Engineer: A histidine sits amid the greasy side chains of this site, with an aspartate next door. The target is a cassava (Manihot esculenta) protein with a bifunctional inhibitor/plant lipid transfer protein/seed storage helical domain.

Its sequence is: MKMMSLWGLGLALLVVTANQVHASVCPEVISALSPCHDFLVGSDQSPTSSCCVSAQNLNSGATDQPKRTHLCECFQQLIYILGIKVDKAKQLPTLCSIHNAVPVDPNVDCTK

The starting design, a 79-residue minibinder, is: SEEAREKAIGLAKLGKRLVRKAKRLIKRKPNRRAERLVRQLERAVDRVENKGEVNEEAVETLTALVSALVAVVAEIEAQ

Predicted complex (target, then binder):
């Protein structure tokens, strides 16, 4: 195997390793939850319709266990880093009528 | 688009919150990558909030900067 293959694998591993430290950081999750800011970290007591549509779209894309695990881990990191209110994050699926939602809990085992 | 406008505004609000957290952390654990990202994110937030640049490019820029700074903050806190 040539140096390009090793660099490709090394770059992918570095991106995955940096993105595994960073792989709990999910640009699509951050973007999708941005309409939810005033509910999740602010004073709003209910999510807007835009927030709910984005949350539904995000959840529906997590169609298998690896994707659900990834999304769950993203939530845990973002709750911690962005200071998301845990009680509001847990309520979001119910308030938006999201069925079979990915767990939103800083203490859950995301592999289940 | 109106979807891009709403996302950009929300991202700018998240970005401001993240900047405050990152600045407190950098005071305790200085980090040049975090300092650069904070400055970049502050400028991107300013373009949305004070110059009204609420378009898809702003969404992409803010998403990338927020993601990068969250990752660096997580690295620093894990040390």
């Amino acid at each position: 195997m040539k140096m390009m293959s090793l660099w490709g694998l090394g770059l992918a591993l570095l991106v995955v390793t940096a993105n595994q430290v960073h792989a709990s950081v999910c640009p699509e999750v951050i973007s999708a939850l941005s309409p939810c800011h005033d509910f999740l970290v602010g004073s709003d007591q209910s999510p807007t319709s835009s927030c709910c549509v984005s949350a539904q779209n995000l959840n529906s894309g997590a169609t298998d266990q690896p994707k659900r695990t990834h999304l769950c881990e993203c939530f845990q990191q973002l709750i911690y880093i962005l200071g998301i209110k845990v009680d509001k994050a847990k309520q979001l699926p119910t308030l938006c009528s999201i069925h079979n939602a990915v767990p939103v809990d800083p203490n859950v085992d995301c592999t289940k | 688009s109106e979807e891009a406008r709403e996302k950009a505004i929300g991202l700018a609000k998240l970005g401001k919150r993240l900047v405050r957290k990152a600045k407190r952390l950098i005071k305790r654990k200085p980090n040049r990558r975090a300092e650069r990202l904070v400055r970049q994110l502050e400028r991107a937030v300013d373009r949305v909030e004070n110059k009204g640049e609420v378009n898809e490019e702003a969404v992409e820029t803010l998403t990338a900067l927020v993601s990068a700074l969250v990752a660096v903050v997580a690295e620093i806190e894990a040390q």

How do they meet?

Analyst: The binder's first helix runs past target Ser34, His37 and Leu82, while its third lies against target Pro27, Ile30, Tyr80 and Ile81. All structures and outcomes here are computed, with no binding measured in a lab.

Engineer: What does p.Gly10Asp do? That glycine, in the binder's first helix, only grazes target Ser34 and His37.

Analyst: The modelled interaction gets weaker. Asp10 rests against target Ser34 and Pro35, but binder Glu6 loses its hydrogen bond to target Ser50, and binder Lys7 its backbone hydrogen bond to target Ser34. A side chain here may crowd a close approach that glycine allows.

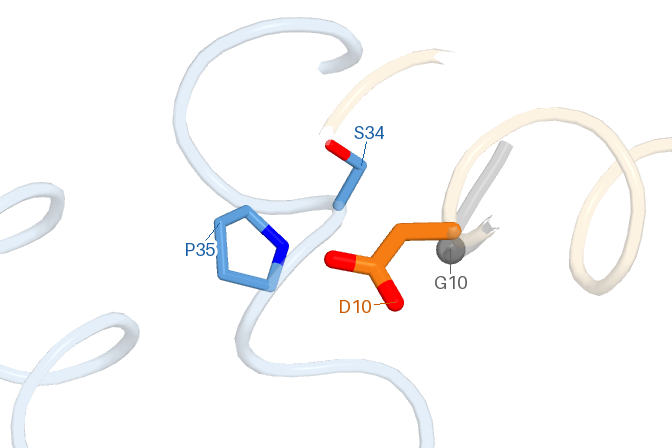
The change p.Gly10Asp beside target Ser34 and Pro35, with the old side chain gray, the new one orange and target residues blue. These views use one predicted model apiece and draw its polar contacts as dashes; a bond that most other predictions lack is treated as absent in the text.

Engineer: What about p.Leu11Glu with p.Lys13Arg? Binder Leu11 touches target Ile30 and Ser34, while Lys13 lies along target His37 and forms a salt bridge with Asp38.

Analyst: Predicted affinity is lower. Arg13 keeps those contacts and adds a hydrogen bond to His37, but Glu11 loses Ile30, and binder Lys21 no longer bonds to the backbone of target Ile81. A charge replacing a hydrophobic contact is the likelier cost, though neither change is isolated.

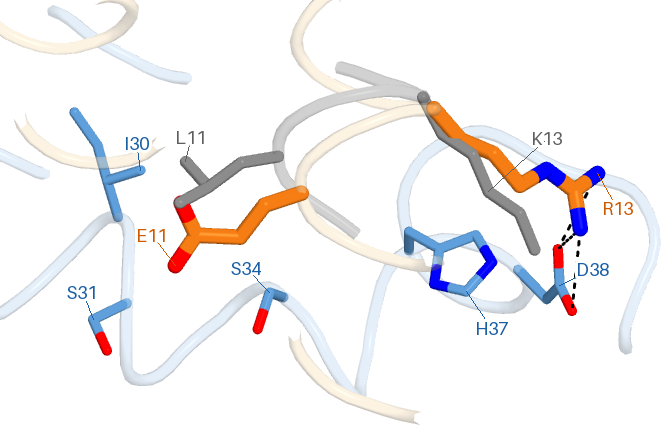
The changes p.Leu11Glu and p.Lys13Arg with target Ile30, Ser31, Ser34, His37 and Asp38.

Engineer: In the binder's third helix, Val73 leans on target Ile81. How does p.Val73Ile fare?

Analyst: The prediction is about level. Ile73 meets the same target residue, so the extra carbon apparently finds little more to cover.

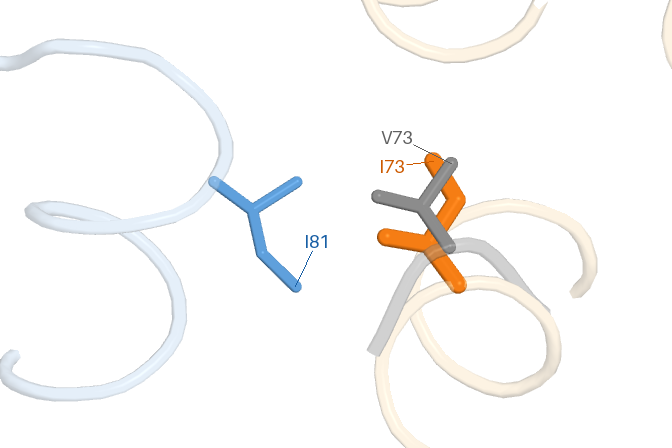
The change p.Val73Ile beside target Ile81.

Engineer: And p.Lys13Asn, replacing the binder lysine that touches target His37 and pairs with Asp38?

Analyst: The predicted effect is neutral. Asn13 stays against His37 without the salt bridge, which suggests that this charge pair contributes little. Water often competes well for such partners.

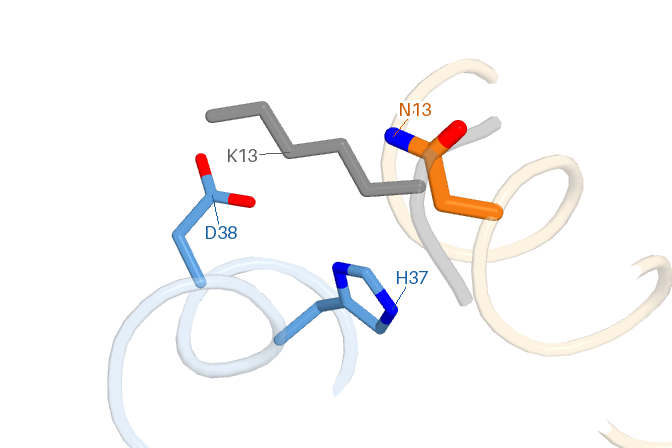
The change p.Lys13Asn with target His37 and Asp38.

Engineer: Binder Ser67, in the third helix, sits against target Pro27. What happens with p.Ser67Arg?

Analyst: This variant is far less likely to bind, by the model. It has no reliable placement on the target, so its contacts cannot be read. A long, charged side chain plausibly does not fit beside the proline.

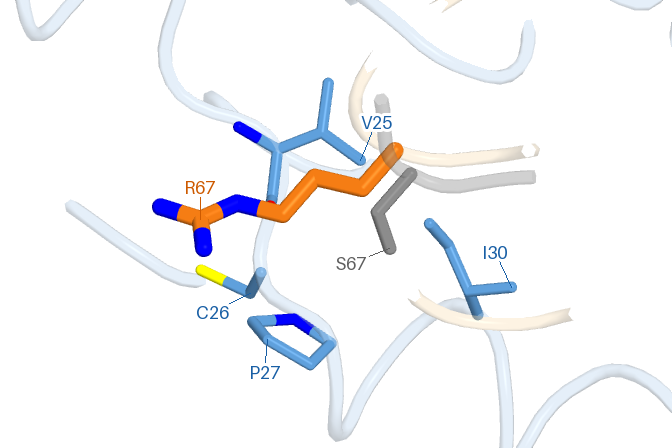
The change p.Ser67Arg with target Val25, Cys26, Pro27 and Ile30.

Engineer: What if p.Ser67Gly removes that side chain facing target Pro27?

Analyst: Predicted affinity hardly moves. Gly67 only brushes target Ser24, Val25 and Ile30. The serine hydroxyl seems dispensable, so its small size may be what matters.

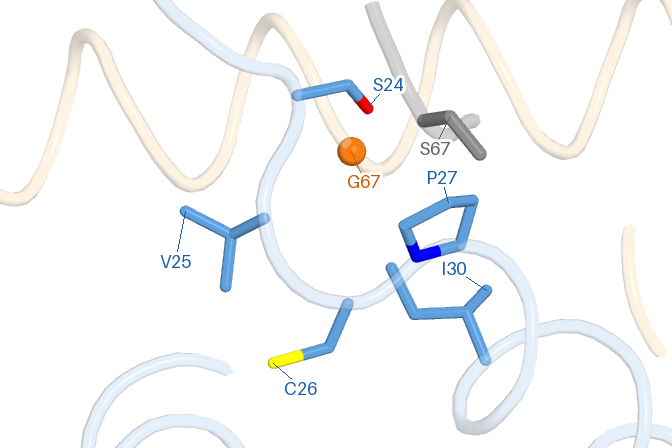
The change p.Ser67Gly with target Ser24, Val25, Cys26, Pro27 and Ile30.

Engineer: Take p.Arg17Phe with p.Glu77Leu. Binder Arg17 touches target Val41 and hydrogen-bonds to the backbone of Leu82. Binder Glu77 lies against target Tyr80 and hydrogen-bonds to it.

Analyst: The pair comes out behind in the prediction. Phe17 contacts target His37, Val41 and Leu82, and Leu77 stays on Tyr80, but neither side chain can hydrogen-bond. Binder Lys21 gains contact with Leu82 while losing its bonds to the Tyr80 and Ile81 backbone, and the binder Lys7 bond goes too. The added hydrophobic contact may not repay those polar losses.

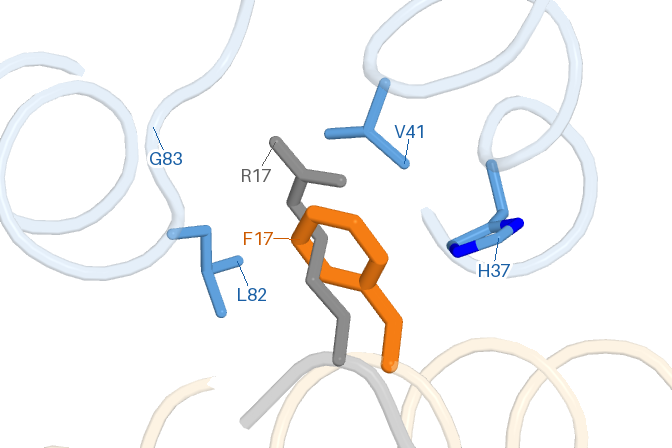
The change p.Arg17Phe with target His37, Val41, Leu82 and Gly83.

Engineer: How about p.Arg17Leu with p.Lys21Met? Binder Arg17 reaches target Val41 and the Leu82 backbone, while Lys21 touches target Ile81 and bonds to the backbone there and at Tyr80.

Analyst: The predicted effect is negative. Leu17 touches target His37 and Val41, and Met21 touches Ile81 and Leu82. Their backbone bonds are gone, as is that of binder Lys7. Carbonyls at the end of a target helix welcome positive hydrogen-bond donors, which may explain the loss, though the changes cannot be separated.

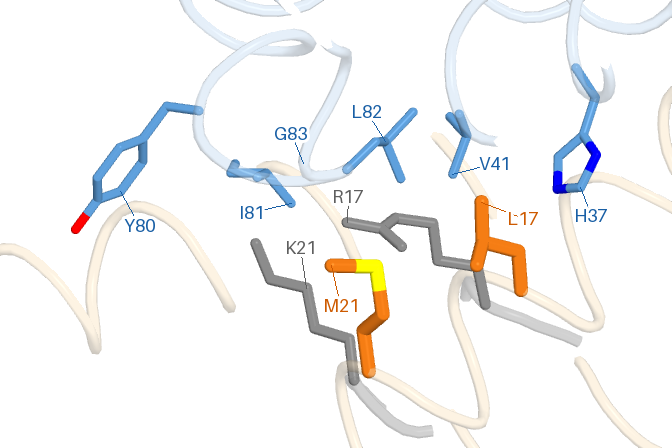
The changes p.Arg17Leu and p.Lys21Met with target His37, Val41, Tyr80, Ile81, Leu82 and Gly83.

Engineer: Suppose p.Arg17Phe comes with p.Ser67Ile, altering the binder's contacts with target Val41 and Leu82 on one side and Pro27 on the other.

Analyst: The modelled interaction weakens, and the binder's position becomes uncertain. Phe17 has a defined pose when paired with Leu77, so suspicion falls on the bulk of Ile67, without proof.

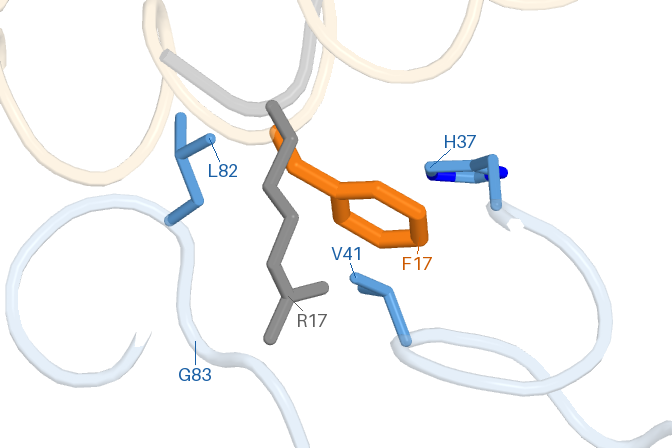
The change p.Arg17Phe, from the variant also carrying p.Ser67Ile, with target His37, Val41, Leu82 and Gly83.

Engineer: What comes of p.Lys7Leu with p.Ser67Met? Binder Lys7 has that backbone hydrogen bond to target Ser34, and Ser67 adjoins target Pro27.

Analyst: Predicted affinity is much lower, with no trustworthy arrangement of the complex. Methionine is uncharged, so this fits a size limit at binder position 67, although Leu7 could share the blame.

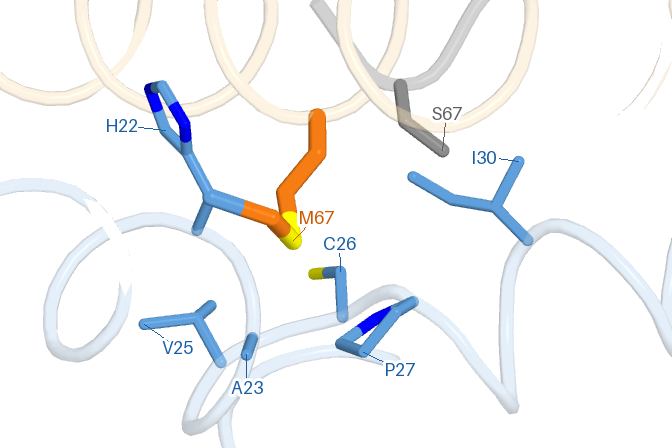
The change p.Ser67Met with target His22, Ala23, Val25, Cys26, Pro27 and Ile30.

Engineer: Binder Ala74, in the third helix, scarcely reaches target Gln77 and Ile81. What does p.Ala74Tyr do?

Analyst: It comes out roughly even in the prediction. Tyr74 settles against Ile81, so there is room for a ring, but perhaps no pocket to enclose it.

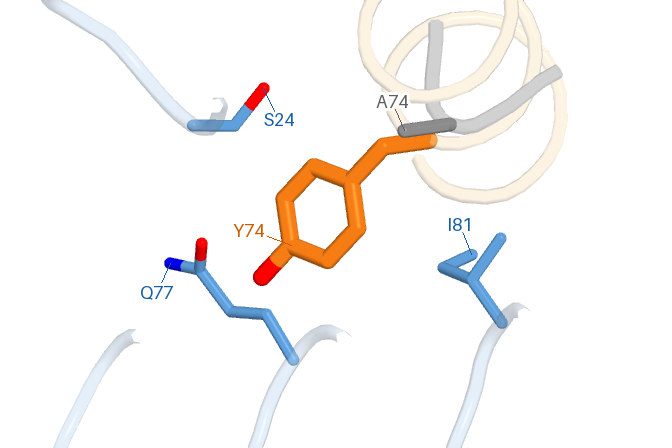
The change p.Ala74Tyr with target Ser24, Gln77 and Ile81.

Engineer: And p.Gly10Asp with p.Val66Ile? Binder Gly10 skims target Ser34 and His37, and Val66 touches target Ile30.

Analyst: The variant is less likely to bind, by the model. Ile66 keeps Ile30 and Asp10 meets Ser34. The binder's Glu6 and Lys7 hydrogen bonds vanish, as with Asp10 alone, and so does its Lys13 salt bridge. The repeated pattern points toward the aspartate.

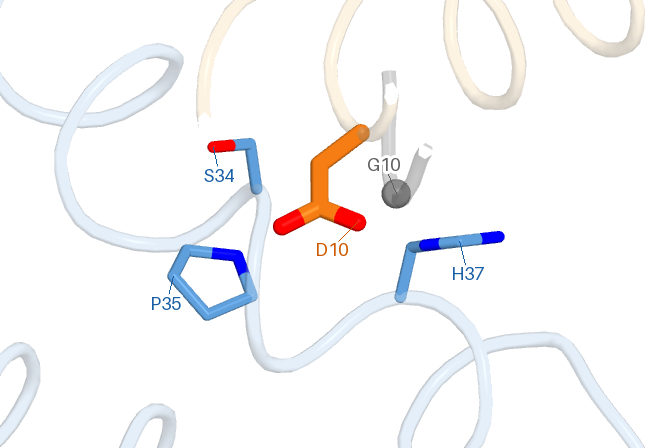
The change p.Gly10Asp, from the variant also carrying p.Val66Ile, with target Ser34, Pro35 and His37.

Engineer: Consider p.Gly10Lys with p.Lys21Trp. Binder Gly10 lies near target Ser34 and His37, and Lys21 bonds to the backbone of target Tyr80 and Ile81.

Analyst: The modelled interaction gets much weaker, and no dependable pose emerges. Crowding at binder position 10 would fit the aspartate results, but a large ring replacing Lys21 could also be responsible.

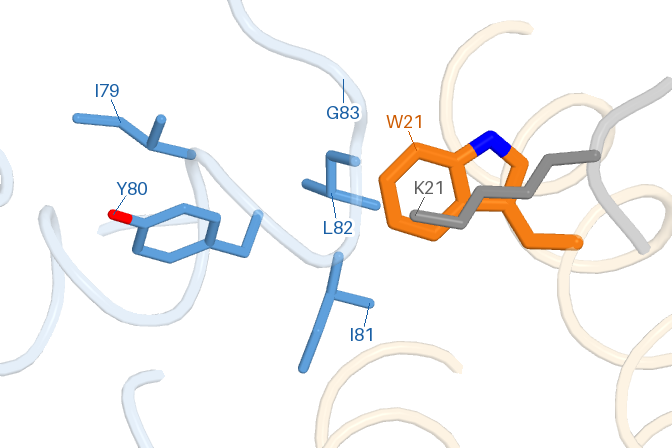
The change p.Lys21Trp with target Ile79, Tyr80, Ile81, Leu82 and Gly83.

Engineer: What about p.Leu14Trp with p.Glu77Leu? Binder Leu14, midway along the first helix, touches target Ser34 and His37. Binder Glu77 contacts target Tyr80 and hydrogen-bonds to it.

Analyst: This comes out far ahead in the prediction and replaces the starting design as the running best. Trp14 keeps Ser34 and His37, reaches target Leu40, Val41, Leu82 and Ile84, and hydrogen-bonds to the backbone of Leu33. Leu77 still touches Tyr80 but without the hydrogen bond. Binder Lys7 and Lys21 also lose their bonds to the target at Ser34 and Tyr80.

Engineer: Which change accounts for it?

Analyst: Neither is isolated, but the contacts suggest Trp14. Its indole appears to fill a hydrophobic hollow that leucine cannot span, while its NH finds a carbonyl. The gain despite those lost bonds also implies that they are not essential.

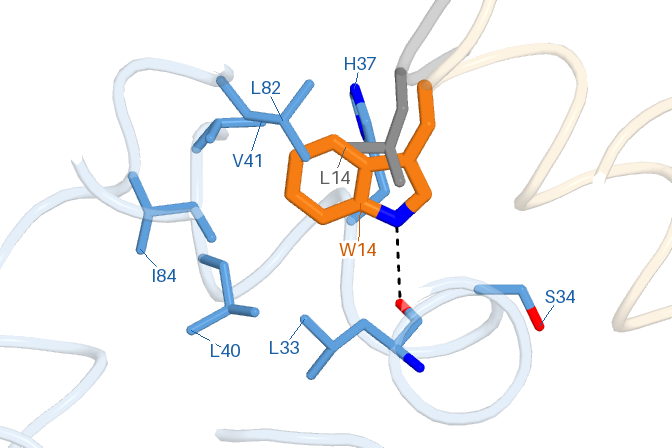
The change p.Leu14Trp with target Leu33, Ser34, His37, Leu40, Val41, Leu82 and Ile84.

Engineer: With both carried forward, what does p.Glu75Ile do? Binder Glu75, in the third helix, has no consistent contact with the target.

Analyst: Predicted affinity is higher, making this the running best. Ile75 has no consistent contact either, although binder Trp14 now also nestles against target Leu33. The effect may be indirect, and the contacts do not really explain it.

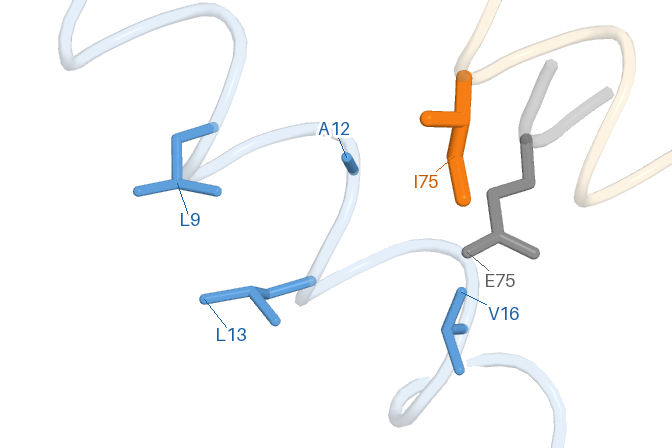
The change p.Glu75Ile with target Leu9, Ala12, Leu13 and Val16.

Engineer: From there, how does p.Ser67Thr with p.Ile75Glu fare? Binder Ser67 touches target Pro27, and Ile75 has no stable partner on the target.

Analyst: The modelled interaction is essentially unchanged, so the running best stays. Thr67 touches target Val25 as well as Pro27, and Glu75 again makes no lasting contact. Either the small threonine offsets the reversal, or Ile75 matters less than it seemed.

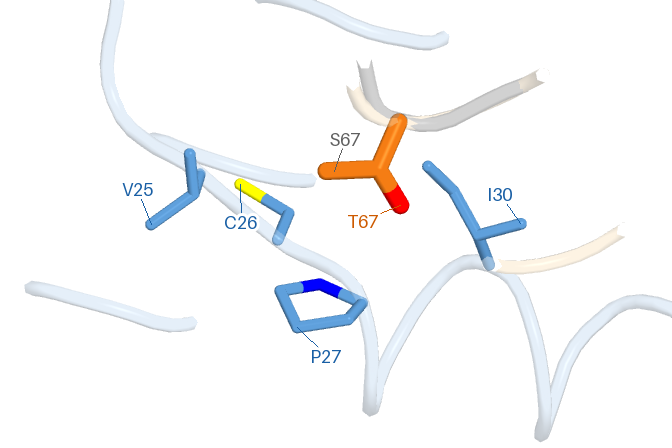
The change p.Ser67Thr with target Val25, Cys26, Pro27 and Ile30, the old binder laid onto the new pose.

Engineer: Which design is best overall?

Analyst: The one carrying p.Leu14Trp, p.Glu75Ile and p.Glu77Leu. It comes out far ahead of the start in the prediction, with a confidently modelled interface.

Its sequence is: SEEAREKAIGLAKWGKRLVRKAKRLIKRKPNRRAERLVRQLERAVDRVENKGEVNEEAVETLTALVSALVAVVAIILAQ

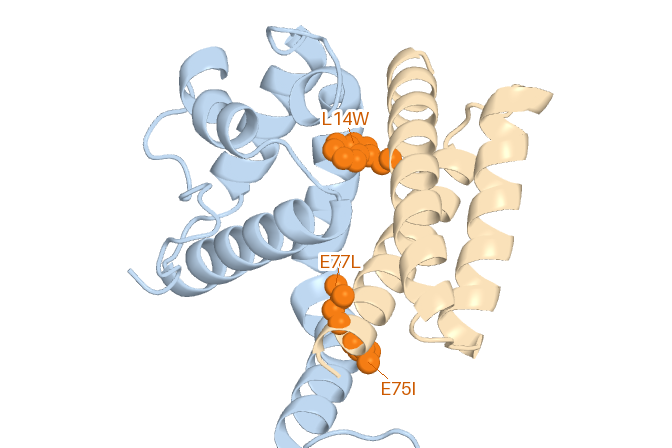
The whole final complex, with the target pale blue, the binder pale orange and side chains that differ from the start as orange spheres.

Engineer: So what does this target want from a binder?

Analyst: The predictions favor a large aromatic with a hydrogen-bond donor at binder position 14, beside target His37 and among Leu33, Leu40, Val41, Leu82 and Ile84. Hydrophobic side chains surround it: binder Leu11 and Val66 on target Ile30, Leu18 on Leu82, Val70 and Val73 on Ile81, and Leu77 on Tyr80. They also favor keeping binder Arg17, which bonds to the backbone of target Leu82 and Gly83, and Lys21 beside it, though both are only changed in pairs.

Binder position 67, facing target Pro27, appears to need something small, and position 10 fares best as glycine. The binder's Lys13 salt bridge looks optional, extra bulk at 73 or 74 brings no predicted gain, and the case for Ile75 is uncertain. The predictions argue against a negative charge at 11, purely hydrophobic replacements at 17, and above all charged side chains at 10 or bulky ones at 67.